# Nanobody mutations against a Rad21/Rec8-like C-terminal domain

The target was the Rad21/Rec8-like protein C-terminal eukaryotic domain-containing protein from Pentapetalae.

Target sequence: MPCDESRLLENSGWSSRTRAVAKYLQNLLEDEAVHGHKVLSMDSLLARKTRKEASRMFFETLVLKTRDYIHVEQVKPFDNICVKAGAKLMKSDF

Starting nanobody, numbered sequentially along the chain: QVQLVESGGGLVQAGGSLRLSCAASGRTVSIYTFGWFRQAPGKEREFVAAINWLIGETYYADSVKGRFTISRDNAKNTVYLQMNSLKPEDTAVYYCAARSFFADSNDEKDFDYWGQGTQVTVSS

Modelled complex:
Amino acid sequence: MPCDESRLLENSGWSSRTRAVAKYLQNLLEDEAVHGHKVLSMDSLLARKTRKEASRMFFETLVLKTRDYIHVEQVKPFDNICVKAGAKLMKSDF
Amino acid sequence: QVQLVESGGGLVQAGGSLRLSCAASGRTVSIYTFGWFRQAPGKEREFVAAINWLIGETYYADSVKGRFTISRDNAKNTVYLQMNSLKPEDTAVYYCAARSFFADSNDEKDFDYWGQGTQVTVSS
Repeated sequence: MPCDESRLLENSGWSSRTRAVAKYLQNLLEDEAVHGHKVLSMDSLLARKTRKEASRMFFETLVLKTRDYIHVEQVKPFDNICVKAGAKLMKSDF
Repeated sequence: QVQLVESGGGLVQAGGSLRLSCAASGRTVSIYTFGWFRQAPGKEREFVAAINWLIGETYYADSVKGRFTISRDNAKNTVYLQMNSLKPEDTAVYYCAARSFFADSNDEKDFDYWGQGTQVTVSS
């Protein structure tokens, strides 16, 4: 079974928190993919979390966005942020 | 919130082996790192091992590396601590604990949920 070498090398230097968030988002987006278009709400991701946890979740989503694992959209300032899988998210092992 | 119940403690001869279990119940185990701590009489509670549930990353105290193995069973929502080559100095009450994977360390203060503990006694 050939392994995608880029998956193993690209995230080897990531913090445990970044890898855990990437895996968490991968699982959420995978669960709904079978039934159609899947978009996660940032409000839902941050719901029922302490202020510290919410800040850390948000930071990690930005890290993943800058590395092209996810796409984020916000139509207007202060609107809810939508999160979608990028091309690399579903191809990676975390 | 998560509830933790330890089992598997007991008396074992030096050089022997014992496996501890920690059954986790509650809403979502996937956002936690689970750990084992131990407290010997007259000593402060110390970190033994931890495992991040989602990514399977493990951490060990230097005193147990190579002898203890932490693992998890997704189907049973259970964390295990396999203890091999046991020494009398491993005698302690062992506690299962859980922290958010957002926490920065495996220091005791970062663990919010604790079991009641199980006694492990290693005779010489």

All structures and outcomes described here were computed, and none was measured in an experiment.

## Trial 1: p.Phe102Gln

The p.Phe102Gln variant looked like a far worse binder than the parent sequence in the prediction. Phe102, in the binder's CDR3, had packed against target Arg17, Val21, Glu53, Arg56 and Met57, with its backbone hydrogen-bonded to both arginines. With glutamine, no reliable placement emerged. A polar amide probably suited this patch of nonpolar side chains and aliphatic stems poorly.

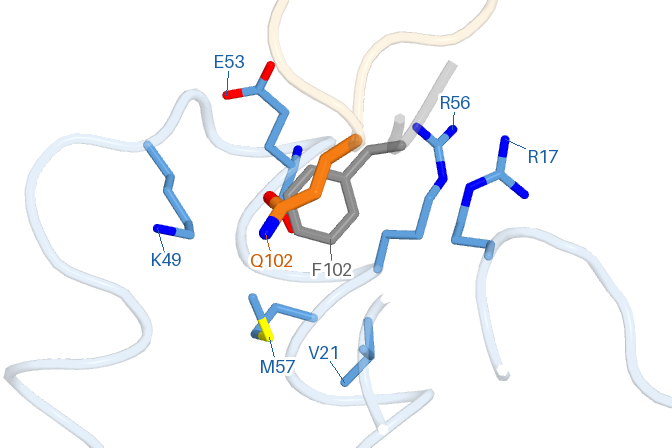
Position 102 in p.Phe102Gln, with the old side chain in gray, the new one in orange, and target Arg17, Val21, Lys49, Glu53, Arg56 and Met57 in blue. Each close-up shows one of several predicted models, with close polar atoms joined by dashes; only those that persist from model to model count as bonds in the text.

## Trial 2: p.Phe101Asp

For p.Phe101Asp, much weaker binding was computed. The CDR3 ring had covered Ala20 and Val21 on a target helix, and the variant could not be positioned with confidence. Aspartate likely gave up that hydrophobic cover and offered a charge that neither residue could compensate.

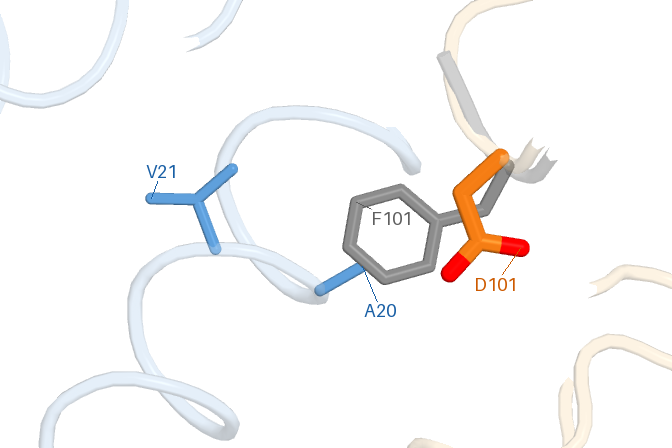
The p.Phe101Asp variant laid onto the parent's pose, beside target Ala20 and Val21.

## Trial 3: p.Phe101Pro

With p.Phe101Pro, interaction with the target was predicted to be strongly disfavoured, and the binding geometry became uncertain. Although nonpolar, proline probably lacked the ring's reach to target Ala20 and Val21, and it may also have distorted CDR3.

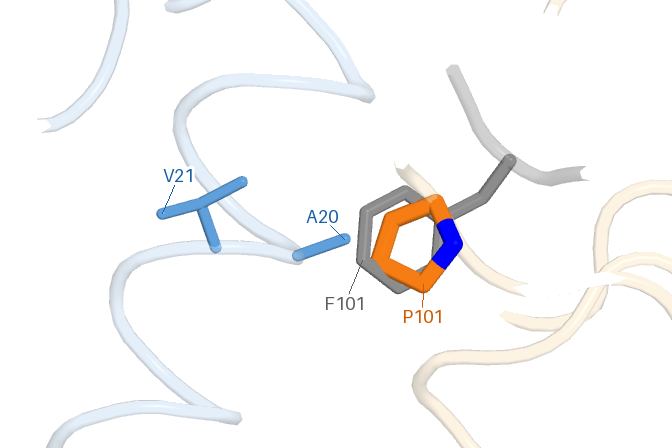
The p.Phe101Pro mutation near target Ala20 and Val21.

## Trial 4: p.Ser100Tyr

When p.Ser100Tyr was evaluated for binding, the prediction was highly unfavourable. This CDR3 serine had only grazed target Glu53, yet tyrosine left no convincing complex. The site may have had too little room for a ring. The parent sequence remained the starting design.

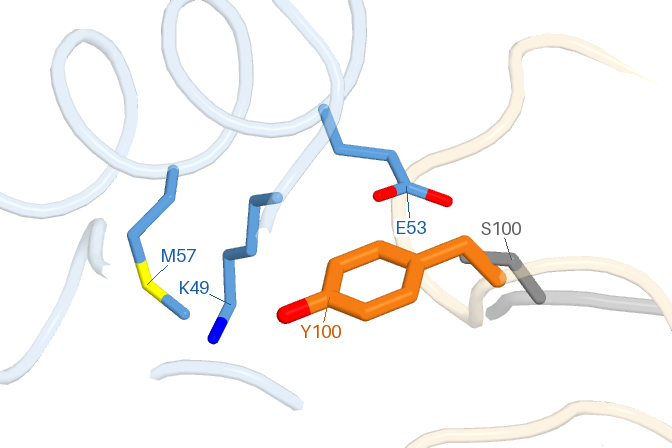
The p.Ser100Tyr mutation with target Lys49, Glu53 and Met57.

## Trial 5: p.Ala103Glu

As modelled, p.Ala103Glu looked like neither a better nor a worse binder than the parent sequence. The CDR3 alanine had made little contact with target Arg17 and Arg56. Glutamate formed salt bridges with target Lys52 and Arg56, but binder Asp104 lost its own bridge to Arg56. The neighbouring acids apparently traded a partner without net gain, and alanine stayed.

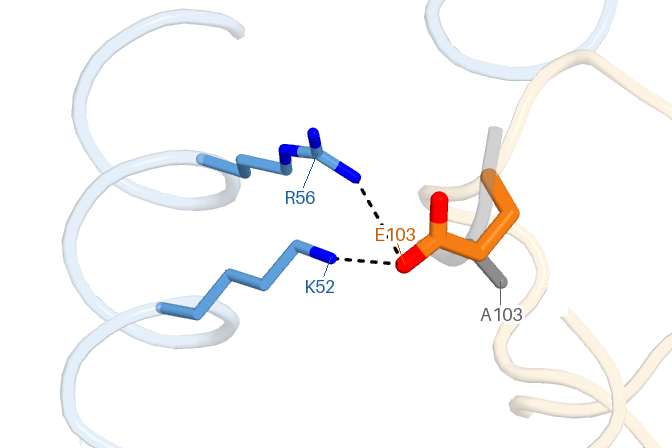
The p.Ala103Glu mutation with target Lys52 and Arg56.

## Trial 6: p.Asn52Leu

For p.Asn52Leu, tighter binding was computed. Asparagine at this CDR2 position had scarcely reached target Ala20, whereas leucine packed against it. A nonpolar side chain was plausibly a better neighbour for the alanine's methyl group than an amide. This variant became the parent sequence.

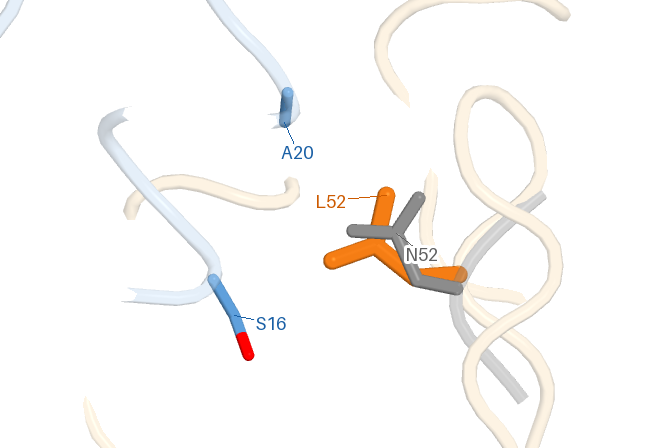
The p.Asn52Leu mutation with target Ser16 and Ala20.

## Trial 7: p.Ile55His

With p.Ile55His, interaction was expected to be heavily disfavoured. Ile55 in CDR2 had rested against helical Ser16 and Arg19 and the loop residue Phe94 of the target. Histidine yielded no dependable arrangement, perhaps because a flat, polar ring could not fill the space as the branched hydrocarbon had.

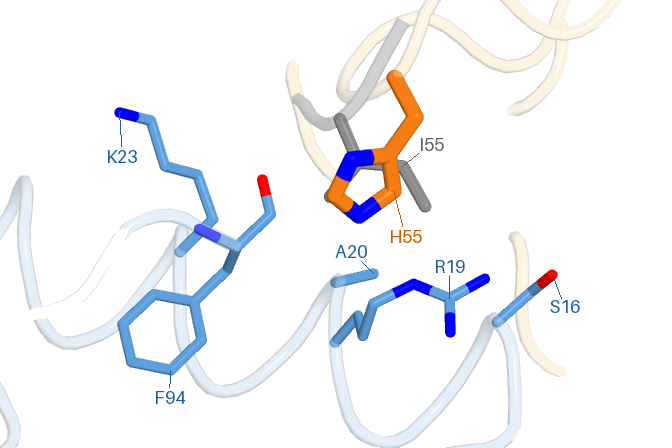
The p.Ile55His mutation with target Ser16, Arg19, Ala20, Lys23 and Phe94.

## Trial 8: p.Leu52Phe

The predicted effect of p.Leu52Phe on binding was very unfavourable. Leucine's packing on target Ala20 gave way to an unresolved binding mode. Both side chains were hydrophobic, so the likely difficulty was the ring's size or shape so close to the helix. Leucine was retained.

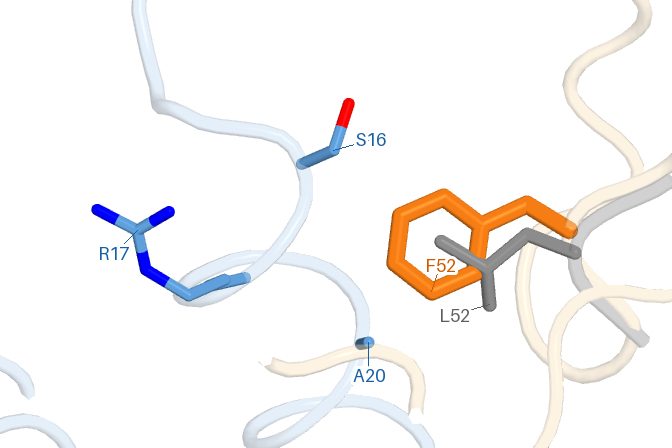
The p.Leu52Phe mutation with target Ser16, Arg17 and Ala20.

## Trial 9: p.Phe102Ser

The p.Phe102Ser variant looked like a much poorer binder than the parent sequence in the model, with no settled position on the target. Serine could in principle have made the same backbone hydrogen bonds to target Arg17 and Arg56, but was too small to replace the packing around Val21, Glu53 and Met57. Together with glutamine, it suggested a need for nonpolar bulk here.

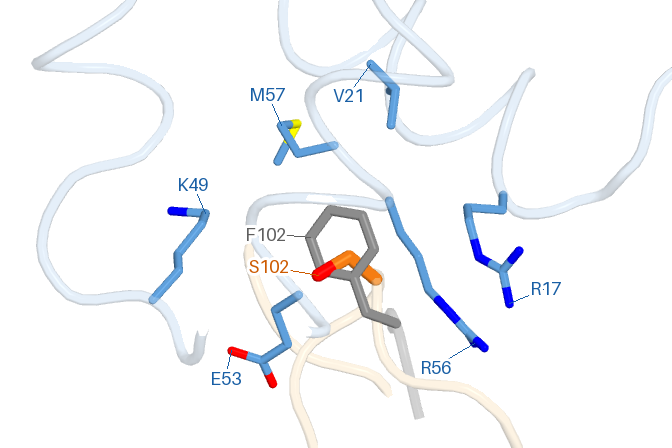
The p.Phe102Ser mutation with target Arg17, Val21, Lys49, Glu53, Arg56 and Met57.

## Trial 10: p.Ile31Leu

For p.Ile31Leu, stronger binding was computed. Both isomers packed against target Tyr24 from CDR1, so the contacts did not explain the gain, though a subtle difference in fit was possible. Leu31 joined Leu52 in the parent sequence.

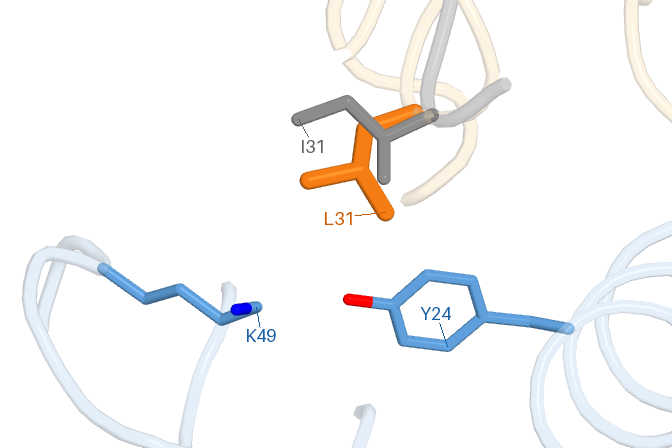
The p.Ile31Leu mutation with target Tyr24 and Lys49.

## Trial 11: p.Ala103Val

With p.Ala103Val, interaction was predicted to be disfavoured. Alanine had brushed target Arg17 and Arg56, while valine held no consistent contact. Binder Asp104 also lost a salt bridge to target Lys52 that had been present in the parent sequence. The branched side chain may have shifted this version of CDR3, and it was not kept.

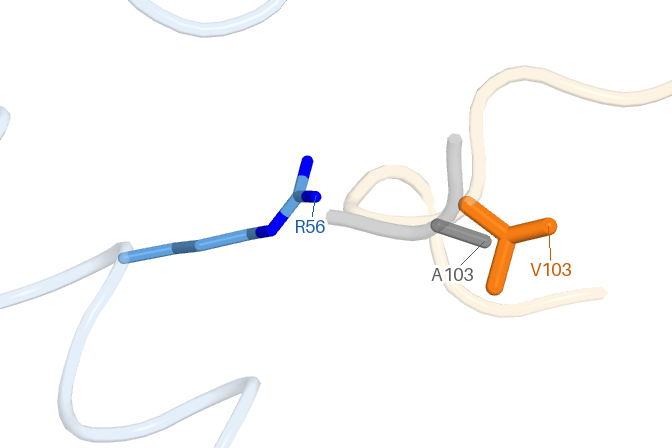
The p.Ala103Val mutation beside target Arg56.

## Trial 12: p.Phe102Leu

When p.Phe102Leu was evaluated for binding, the prediction was favourable. Leucine preserved the backbone hydrogen bonds to target Arg17 and Arg56 and the packing on Glu53 and Met57. It gave up packing on Arg17, Val21 and Arg56, but reached Lys49 in a target loop. Elsewhere, binder Phe101 gained contact with target Tyr24, and binder Asp104 lost its bridge to Lys52.

The smaller hydrophobe may have let CDR3 settle more closely, and aromaticity appeared dispensable at this position. The mutation was added to the parent sequence.

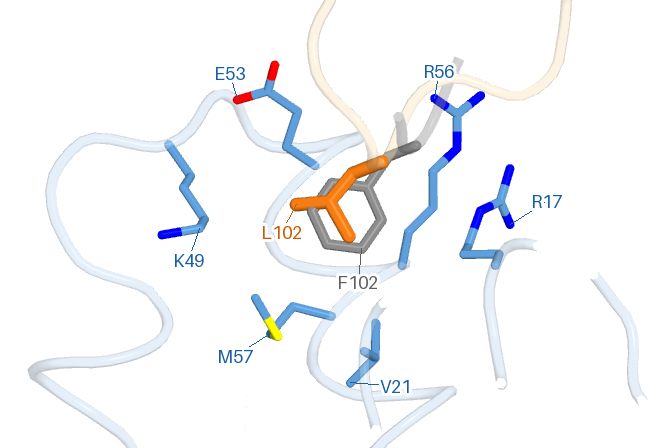
The p.Phe102Leu mutation with target Arg17, Val21, Lys49, Glu53, Arg56 and Met57.

## Trial 13: p.Leu102Lys

In the prediction, p.Leu102Lys looked like a far worse binder than the parent sequence. Leucine had lain against target Lys49, Glu53 and Met57, but lysine produced no trustworthy complex. Despite the nearby glutamate, a positive charge was probably unwelcome on a nonpolar patch bordered by target Arg17, Lys49 and Arg56.

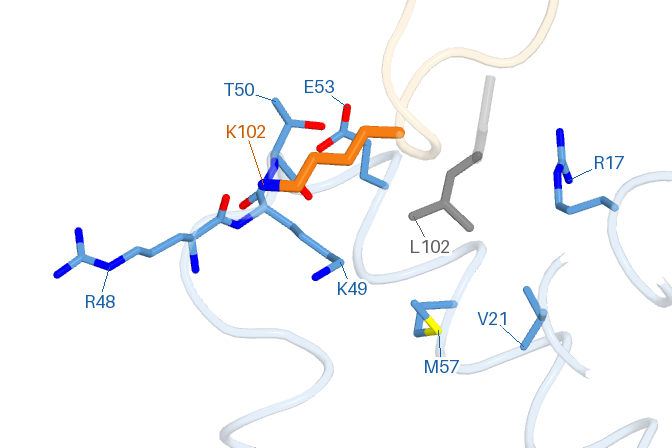
The p.Leu102Lys variant laid onto the parent's pose, with target Arg17, Val21, Arg48, Lys49, Thr50, Glu53 and Met57.

## Trial 14: p.Ala103Val

For p.Ala103Val, now beside Leu102, essentially unaltered binding was computed. Faint contacts with target Arg17 and Arg56 became equally faint ones with Glu53 and Arg56. The parent's hydrogen bonds from binder Ser100 to Glu53 and from the Leu102 backbone to Arg17 disappeared, and the contacts did not show why this cost so little. Valine's effect seemed to depend on its neighbour, but it helped in neither setting, and alanine remained.

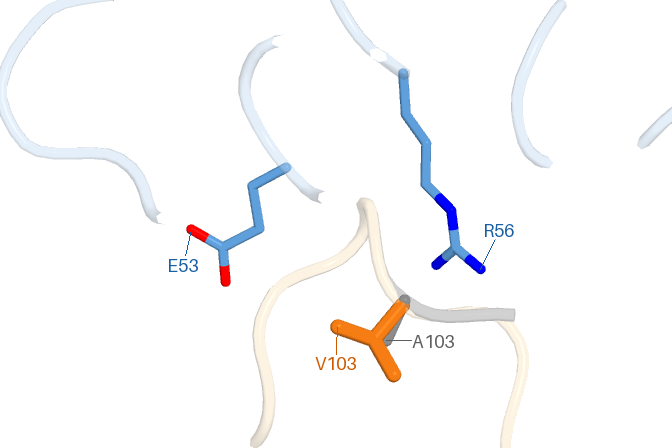
The p.Ala103Val mutation with target Glu53 and Arg56.

## Trial 15: p.Leu31Val

With p.Leu31Val, interaction was expected to be about unaffected. The shorter side chain only skimmed target Tyr24, and binder Ser100 lost its hydrogen bond to Glu53. Neither contact seemed essential in this background, possibly because binder Phe101 had also come to cover Tyr24. Leucine stayed.

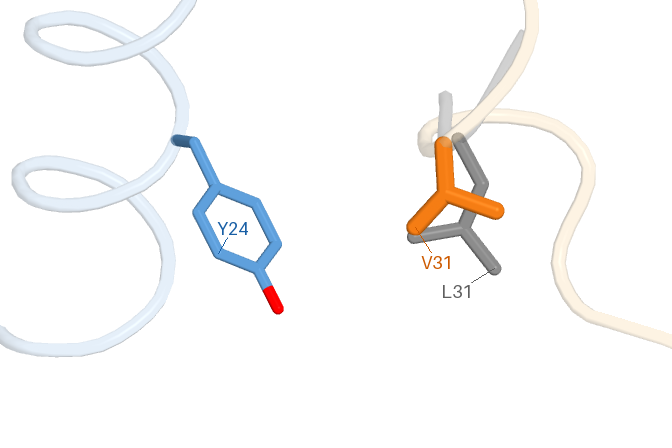
The p.Leu31Val mutation beside target Tyr24.

## Trial 16: p.Ile55Tyr

The predicted effect of p.Ile55Tyr on binding was strongly unfavourable. Isoleucine had nestled among target Ser16, Arg19, Lys23 and Phe94, and tyrosine could not be placed with any certainty. As with histidine, a ring bearing a polar group seemed ill suited to that space.

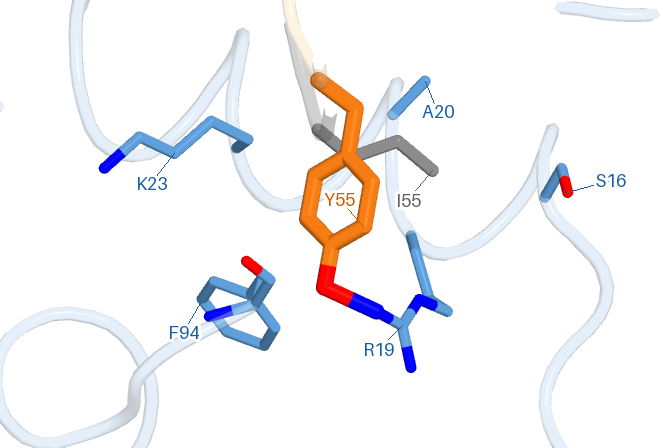
The p.Ile55Tyr mutation with target Ser16, Arg19, Ala20, Lys23 and Phe94.

## The best design and what the predictions favoured

The best design came from trial 12 and carried p.Ile31Leu, p.Asn52Leu and p.Phe102Leu. It was predicted to bind far better than the starting nanobody, with moderate confidence in the modelled interface.

Final sequence: QVQLVESGGGLVQAGGSLRLSCAASGRTVSLYTFGWFRQAPGKEREFVAAILWLIGETYYADSVKGRFTISRDNAKNTVYLQMNSLKPEDTAVYYCAARSFLADSNDEKDFDYWGQGTQVTVSS

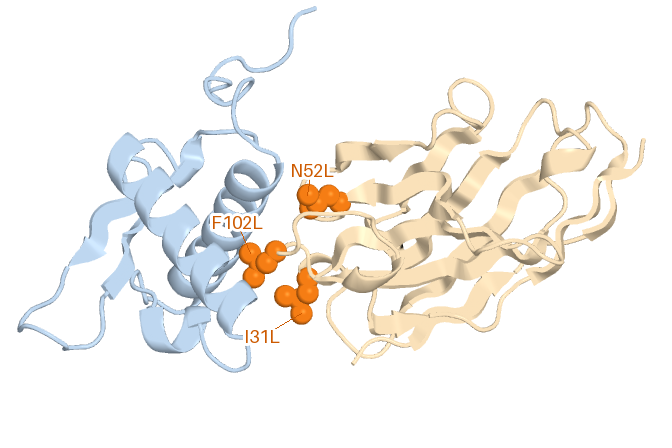
The whole final complex, with the target in pale blue, the binder in pale orange and the side chains that differ from the start as orange spheres.

The predictions favoured closely fitted hydrophobic side chains on a mostly helical target surface. Binder Phe101 covered target Ala20, Val21 and Tyr24, Leu52 met Ala20, and Ile55 lay between the helix and Phe94. Position 102 needed nonpolar bulk against target Glu53 and Met57, with leucine preferred to phenylalanine and the backbone bonded to Arg17 and Arg56. Position 31, by target Tyr24, was more forgiving: leucine improved on isoleucine, and valine later matched leucine.

Several other binder contacts were present at both start and finish, although their importance was never tested. Leu54 packed on target Lys23 and Tyr24, Glu57 and Tyr59 hydrogen-bonded to Ser16, Glu57 paired with Arg19, and Asp104 paired with Arg17 and Arg56.

The predictions argued against polar or charged side chains at binder position 102, aspartate or proline at 101, and the rings tried at 52, 55 and 100. They favoured leaving Ser100 and Ala103 small, since neither added bulk nor an extra acid beside Asp104 brought a gain.